# Reading a nanobody interface with a hydrogenase expression/formation protein

Our target was a hydrogenase expression/formation protein from Gammaproteobacteria. The site was mostly helical, with an adjoining loop, and it mixed charged side chains with a hydrophobic patch and a tryptophan. The binder was a nanobody.

The target sequence: MPSPLVERLIEELNYPHLSEENFESFIQKEEFSVLFLTEQPKQFPESNDVAVILPELIKAFPKLTPAVVSTDYERELRGRYNFRAYPALVFLKQGKYLGDITKVRNWDEYMSMISDLLSKEPTCDPGIGTPVVFNPGPASCGH

The starting nanobody: EVQLVESGGGLVQAGGSLRLSCVASGIRKHQHMDAWYRQPPGNERDWVATIQYKFLWIADSVKGRFTVSRDNAKNTLYLQMNSLEPEDTATYYCWDKHWSIWGQGTLVTVSS

In silico complex, binder last:
């Protein structure tokens, strides 16, 4: 079962809960988004640590639209964004990769890291396993 | 390796108060995230409270009755528990995210 703290984000704060069905439409629609990947909460108390601070991070950086990734979809996104540890916050600009913050950080670290990430130009997703595309376009990203 | 040692548990009557302490062998800073969890008999470990920087988070089940604080000079995390109820009976653990380590736990028993 997800922890009450992660459930609060979805149920009480109305954060989008992303699965295969709605993930792509969400990330393409939002100018800036941050995806929260939690692992199994019983095995990663650090996910509770991020769950309590994430709303404060959104207050500090109101351009970000947060979302919680469904636990059964997390492995797909771990491959796509190639982050090395849980919990993870993956930052996107208009569906393209800005970077990630894994593990729990101190408050001053979050302030500097997120400010830096939001100032960068996005890149293609760092993971591999993209199917063959027949019409990739001129500066396209592979998935 | 850093060790965390909880103390202050014991038997208390309902309505009473206890203050739990968690002493770390490493240095705590106000930017560190520290937490209290509790495990009621026969149940899973539940989150109680977290402190980082100037922010405090308290579980709804104990809000208004419990507070968390720390004294970085003494390397100690505290949990002040007031208006204790029998459902607060549990082994209380501190969690320190900086070292990713649990304490050994201190038992709190609240009798009616």
């Amino acid at each position: 079962m997800p922890s009450p703290l992660v459930e609060r984000l979805i149920e009480e704060l109305n954060y989008p809960h992303l699965s295969e069905e709605n993930f792509e439409s969400f990330i393409q629609k939002e100018e800036f988004s941050v995806l929260f990947l939690t692992e199994q909460p019983k095995q990663f108390p650090e996910s509770n640590d991020v769950a309590v601070i994430l709303p404060e991070l959104i207050k500090a950086f109101p351009k970000l639209t947060p979302a919680v990734v469904s636990t059964d979809y997390e492995r797909e996104l771990r491959g796509r964004y190639n982050f090395r540890a849980y919990p993870a916050l993956v930052f996107l600009k208009q569906g393209k990769y800005l970077g990630d913050i894994t593990k729990v950080r101190n408050w001053d670290e979050y302030m500097s890291m997120i400010s830096d990430l939001l100032s960068k130009e996005p890149t293609c997703d760092p993971g591999i396993g993209t199917p063959v595309v027949f019409n990739p376009g001129p500066a396209s990203c592979g998935h | 390796e850093v060790q965390l040692v909880e103390s202050g548990g014991g038997l208390v009557q309902a309505g009473g108060s206890l203050r739990l302490s968690c002493v770390a062998s490493g240095i705590r800073k106000h930017q560190h995230m520290d937490a209290w969890y509790r495990q009621p008999p026969g149940n899973e470990r539940d989150w109680v409270a977290t402190i980082q920087y100037k922010f405090l988070w308290i579980a709804d089940s104990v809000k208004g009755r419990f507070t968390v604080s720390r004294d970085n000079a003494k390397n100690t995390l505290y949990l002040q528990m007031n208006s204790l109820e029998p459902e607060d009976t549990a082994t209380y653990y501190c969690w320190d995210k900086h070292w990713s380590i649990w304490g050994q736990g201190t038992l709190v028993t609240v009798s009616s």

Every structure and outcome here was a model's prediction, plausible but never checked by experiment. A script chose the edits, and each trial was made on, and compared with, the best design so far, which I'll call the incumbent. Numbering is sequential along each chain and follows no antibody scheme.

## CDR2 and the target's tryptophan

Trial 1 was F55H. In the binder's CDR2 loop, F55 lay against target E56 and W107. The edit was predicted to be severely damaging. The complex could no longer be modelled reliably, so I can only infer that a smaller, more polar ring was a poor partner for the tryptophan.

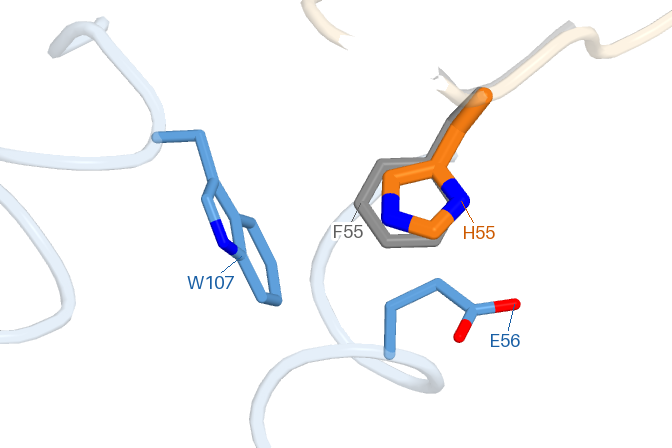
F55H laid onto the earlier pose, with the old side chain gray, the new one orange, and target E56 and W107 blue. Only one of the repeated predictions is pictured each time, with dashes for its possible hydrogen bonds; the text counts only contacts that most of the models share.

Trial 2, Q52F, replaced a CDR2 glutamine that hydrogen-bonded to the backbone of target R105. The variant was predicted to bind better and became the incumbent. The new ring touched target I53, N106 and W107, and covering that surface probably repaid the lost hydrogen bond.

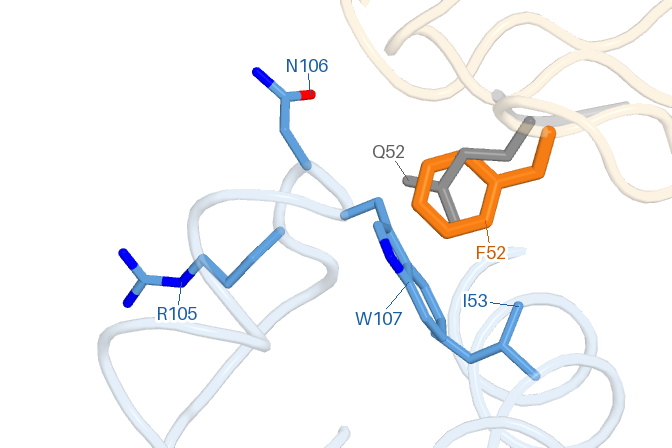
Q52F with target I53, R105, N106 and W107.

Trial 3 combined F55W and W57L in CDR2. F55 had touched target E56 and W107, and W57 had covered target V52 and I53. The pair was inferior by the score. W55 kept the old partners and added a hydrogen bond to target E56, L57 met target R8 and V52, and binder F52 lost target N106. The rearranged packing may have cost more than the new bond supplied.

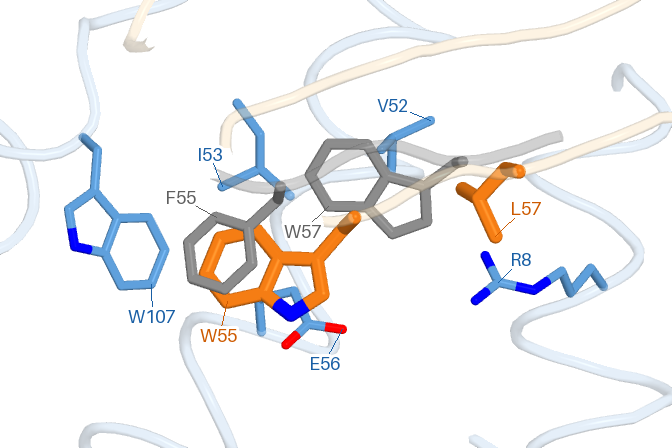
F55W and W57L with target R8, V52, I53, E56 and W107.

Trial 4 made Y53S and F55L, replacing CDR2 rings that both leaned on target W107, with F55 also reaching target E56. This was predicted to weaken binding. S53 found no lasting partner, L55 kept only E56, and the binder shifted. Despite new contacts elsewhere, uncovering the tryptophan was probably costly.

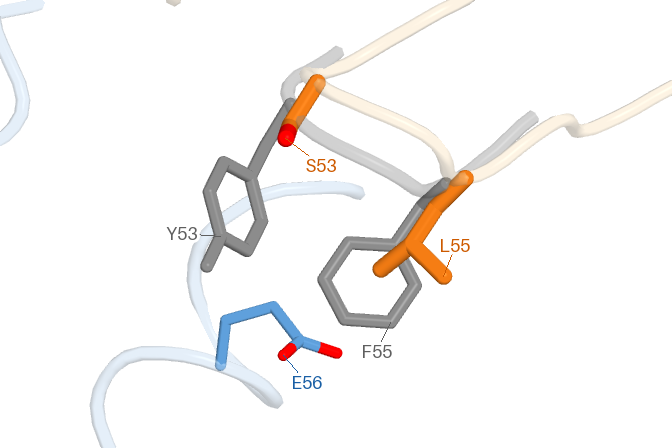
Y53S and F55L near target E56, with the old binder laid onto the new pose.

## The CDR3 and CDR2 sides of the site

Trial 5 was W95L. In CDR3, W95 rested on target P45 and E46 and hydrogen-bonded to target D49. The edit was computed to be highly unfavorable, and no trustworthy arrangement emerged. Leucine lacks both the broad ring and its hydrogen-bond donor, and either loss could have mattered.

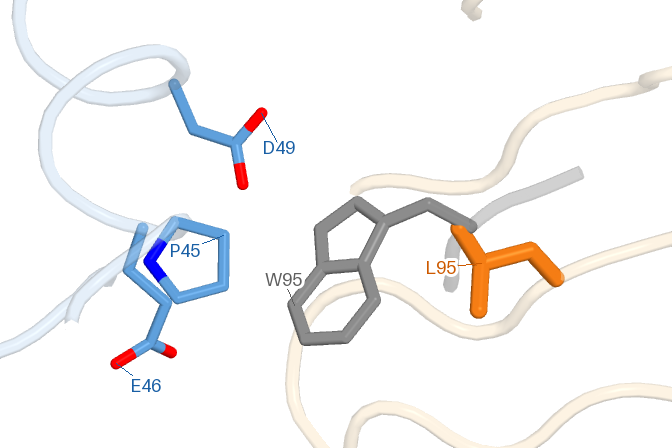
W95L with target P45, E46 and D49.

Trial 6 paired Y53W, at the tyrosine touching target W107, with W95V, at the tryptophan spanning target P45, E46 and D49. The variant was predicted to bind far worse, and its placement was uncertain. Losing W95 may have been enough, so we learned little about tryptophan at binder position 53.

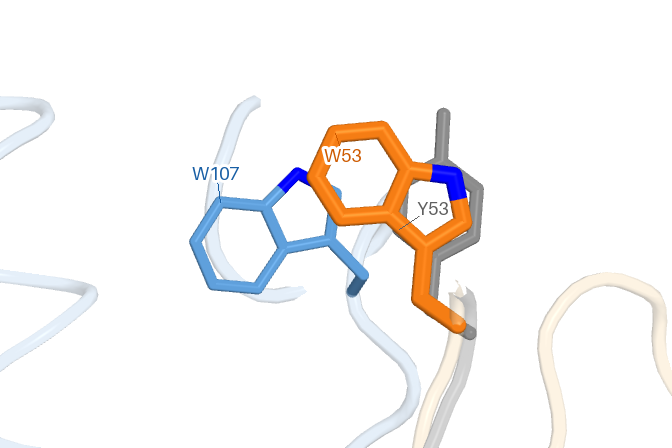
Y53W beside target W107.

Trial 7 brought T50N and S100D. T50 in CDR2 sat against target V52, while S100 in CDR3 only grazed target E46. The result was far inferior by the score, with no dependable structure to inspect. Asparagine may have suited the valine poorly, or aspartate may have repelled the glutamate.

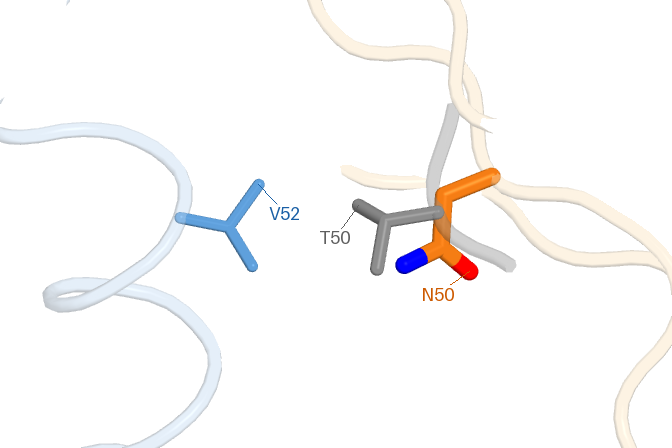
T50N beside target V52.

Trial 8 tried Y53L and F55W, again changing both rings on target W107, one of which also met target E56. The combination was predicted to be very damaging. The model could not settle on a binding position; apparently a larger ring at 55 did not make up for removing the one at 53.

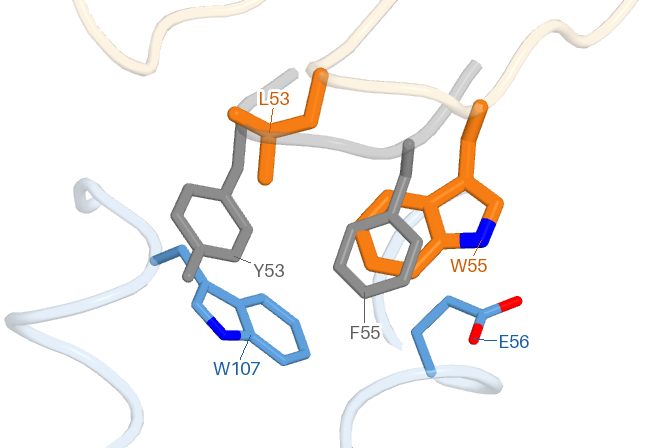
Y53L and F55W with target E56 and W107.

Trial 9 joined F55L and W95L, removing one ring from target E56 and W107 and another from target P45, E46 and D49. This was predicted to weaken binding greatly. No credible complex resulted, as with W95L alone, so the share due to F55L remained unknown.

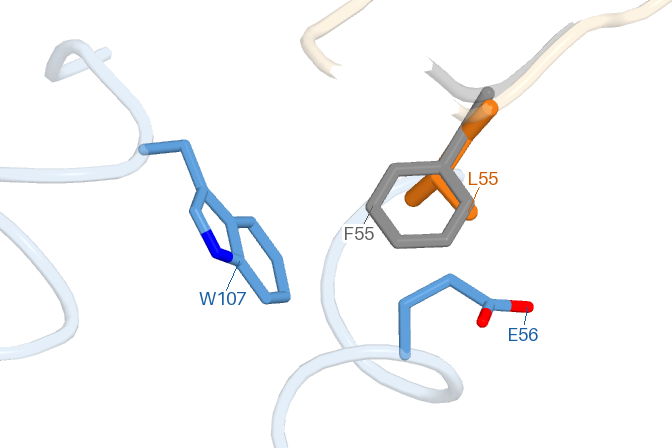
F55L with target E56 and W107.

## Around the target's hydrophobic patch

Trial 10 made M33L and H98K. M33 in CDR1 touched target D49, I53 and V104, whereas H98 in CDR3 had no consistent partner. The variant was far superior by the score, and both edits joined Q52F in the incumbent. L33 touched only target D49, K98 made no lasting contact, and binder W57 gained target E56. Those contacts did not explain so large a gain. Leucine may have fitted more neatly, or lysine may have complemented the site's acidic residues.

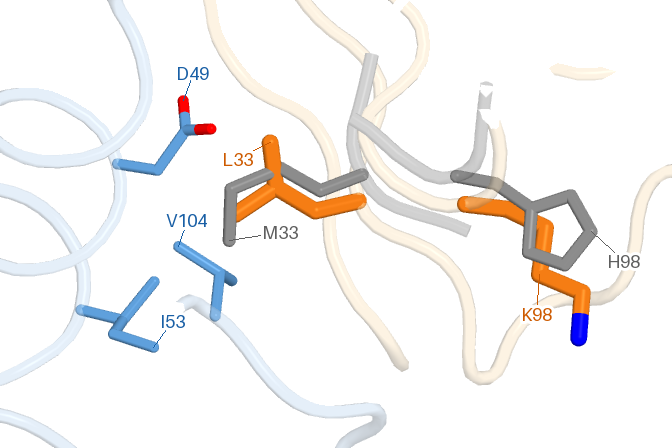
M33L and H98K with target D49, I53 and V104.

Trial 11 combined Y53L and W57L. The tyrosine had met target W107, and the tryptophan now covered target V52, I53 and E56. The pair was computed to be strongly unfavorable. L53 lost steady contact, L57 met target R8 and V52, and the binder moved. Its Q31 lost contact with target N106 and hydrogen bonds to the backbone of target W107 and D108, suggesting that the disturbance had spread into CDR1.

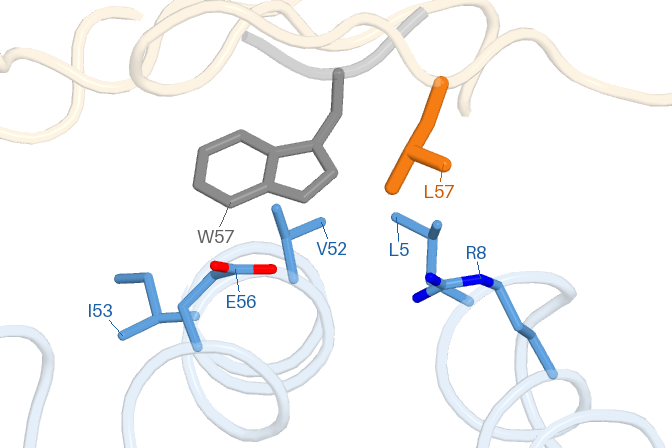
W57L with target L5, R8, V52, I53 and E56.

Trial 12 paired W57L with K97S. W57 still covered target V52, I53 and E56, and K97 in CDR3 lay along target E46 and V104. This was predicted to strengthen binding, and both edits entered the incumbent. L57 again met target R8 and V52, S97 kept target V104, and binder L33 gained target I53. Smaller side chains may have let the surfaces settle together. Neither edit was tried alone, though, and notice how W57L made the same contacts in winning and losing pairs.

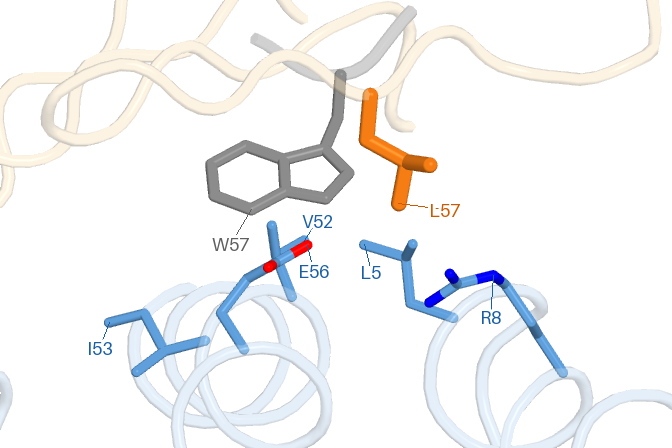
W57L amid target L5, R8, V52, I53 and E56.

## The aromatic cluster and its surroundings

Trial 13 was F55K, at the ring touching target E56 and W107. The variant was predicted to bind much worse. You might have expected a salt bridge to the glutamate, but the lysine ended up near target R8 and K59, and binder F52 lost target N106 and Y110. Charge repulsion probably compounded the loss of the ring.

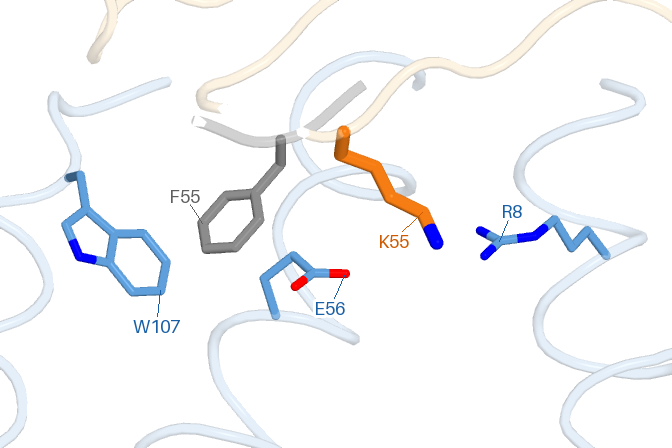
F55K with target R8, E56 and W107.

Trial 14 made Y53F and S100R. Y53 rested on target W107, and S100 by now hydrogen-bonded to target E46. The pair was predicted to be tolerated, with essentially no change, and the incumbent stayed. F53 kept the tryptophan contact, and R100 formed a salt bridge with E46. Unless the effects cancelled, the tyrosine's hydroxyl was dispensable and the salt bridge offered little over the hydrogen bond.

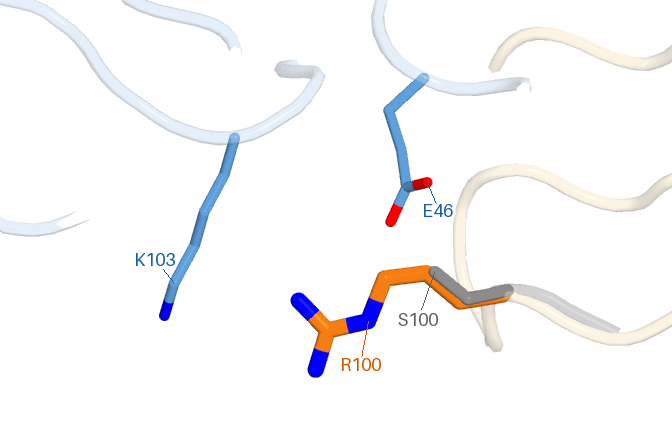
S100R with target E46 and K103.

Trial 15, Y53T, changed only the tyrosine against target W107. It was far inferior by the score. Threonine made no stable contact, binder Q31 lost target D108, and binder F52 lost target N106 and Y110. The ring seemed to have supported its neighbours' contacts as well as its own.

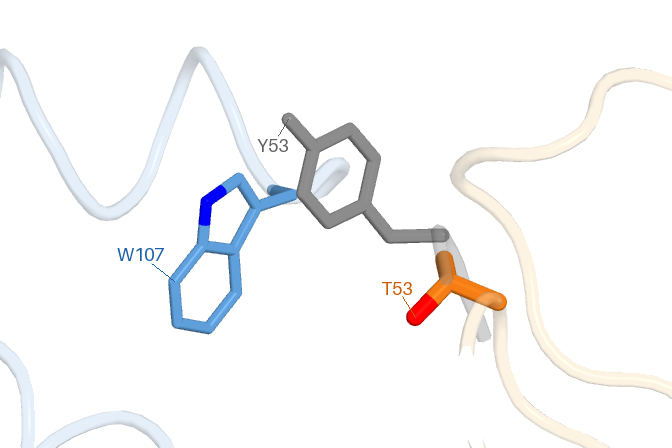
Y53T beside target W107.

Trial 16 combined Y53L and S100T, altering the ring on target W107 and the serine bonded to target E46. This was computed to be unfavorable. L53 still reached the tryptophan, but T100 merely brushed E46. Binder F55 lost target W107, and binder F52 lost target N106 and Y110, so either side of the interface could have been responsible.

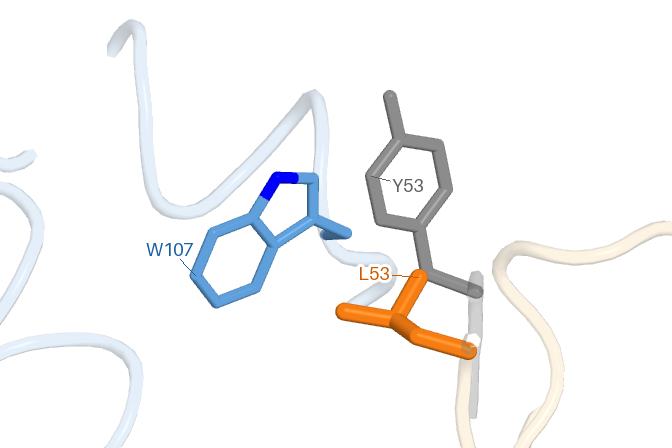
Y53L beside target W107.

Trial 17 made L33D and T50I. L33 lay against target D49 and I53, and T50 against target V52. The edits were predicted to weaken binding sharply. I50 kept the valine contact, D33 had no steady partner, and binder Q31, F52 and L57 each lost contacts. I suspect the acid, placed near target D49 and a hydrophobic patch, although this pair could not isolate it.

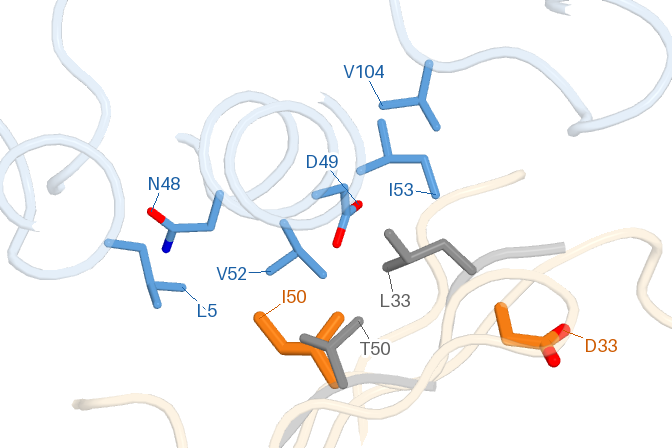
L33D and T50I with target L5, N48, D49, V52, I53 and V104.

Trial 18 tested Y53L alone, again at the ring touching target W107. The variant was predicted to bind worse. L53 held no lasting contact, and binder F52 and F55 lost the same partners as in trial 16. Leucine thus seemed sufficient to loosen the cluster. It did less harm than threonine, perhaps because it retained more hydrophobic bulk.

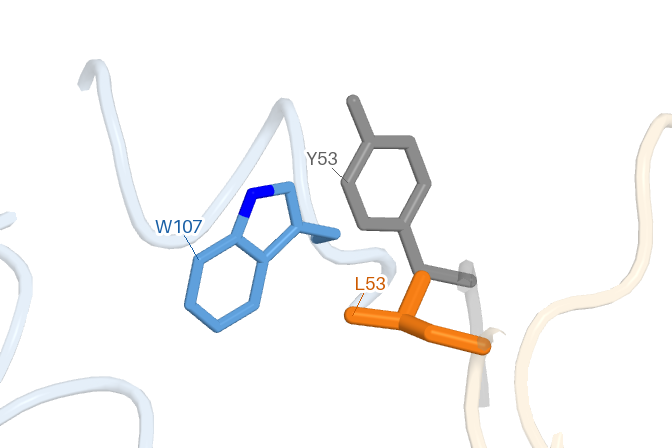
Y53L with target W107.

## The whole interface

The best design came from trial 12 and carried M33L, Q52F, W57L, K97S and H98K. It was predicted to bind far better than the start, and its interface was modelled with confidence.

Its sequence: EVQLVESGGGLVQAGGSLRLSCVASGIRKHQHLDAWYRQPPGNERDWVATIFYKFLLIADSVKGRFTVSRDNAKNTLYLQMNSLEPEDTATYYCWDSKWSIWGQGTLVTVSS

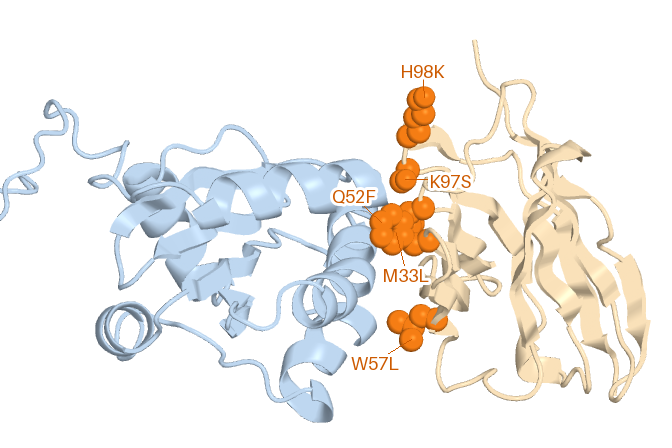
The final complex, with the target pale blue, the binder pale orange, and side chains that differ from the start as orange spheres.

So what did this target want? Above all, the predictions favored aromatic rings at binder positions 52, 53 and 55, gathered around target W107. Phenylalanine suited 52 and 55, while 53 took tyrosine or, apparently, phenylalanine. Across the site, they favored tryptophan at binder position 95, covering target P45 and E46 and hydrogen-bonding to target D49.

They also favored binder L33 with K98, and L57 with S97, though only as pairs. Those leucines lay over the patch formed by target V52 and I53, as did the retained binder T50. Opposite target E46, binder position 100 appeared to accept serine or arginine, either of which could bond to the acid.

The predictions argued against leucine or threonine at binder position 53, histidine or lysine at 55, and an aliphatic replacement for W95. More tentatively, they argued against acids at binder positions 33 and 100, where the target already presented acids of its own.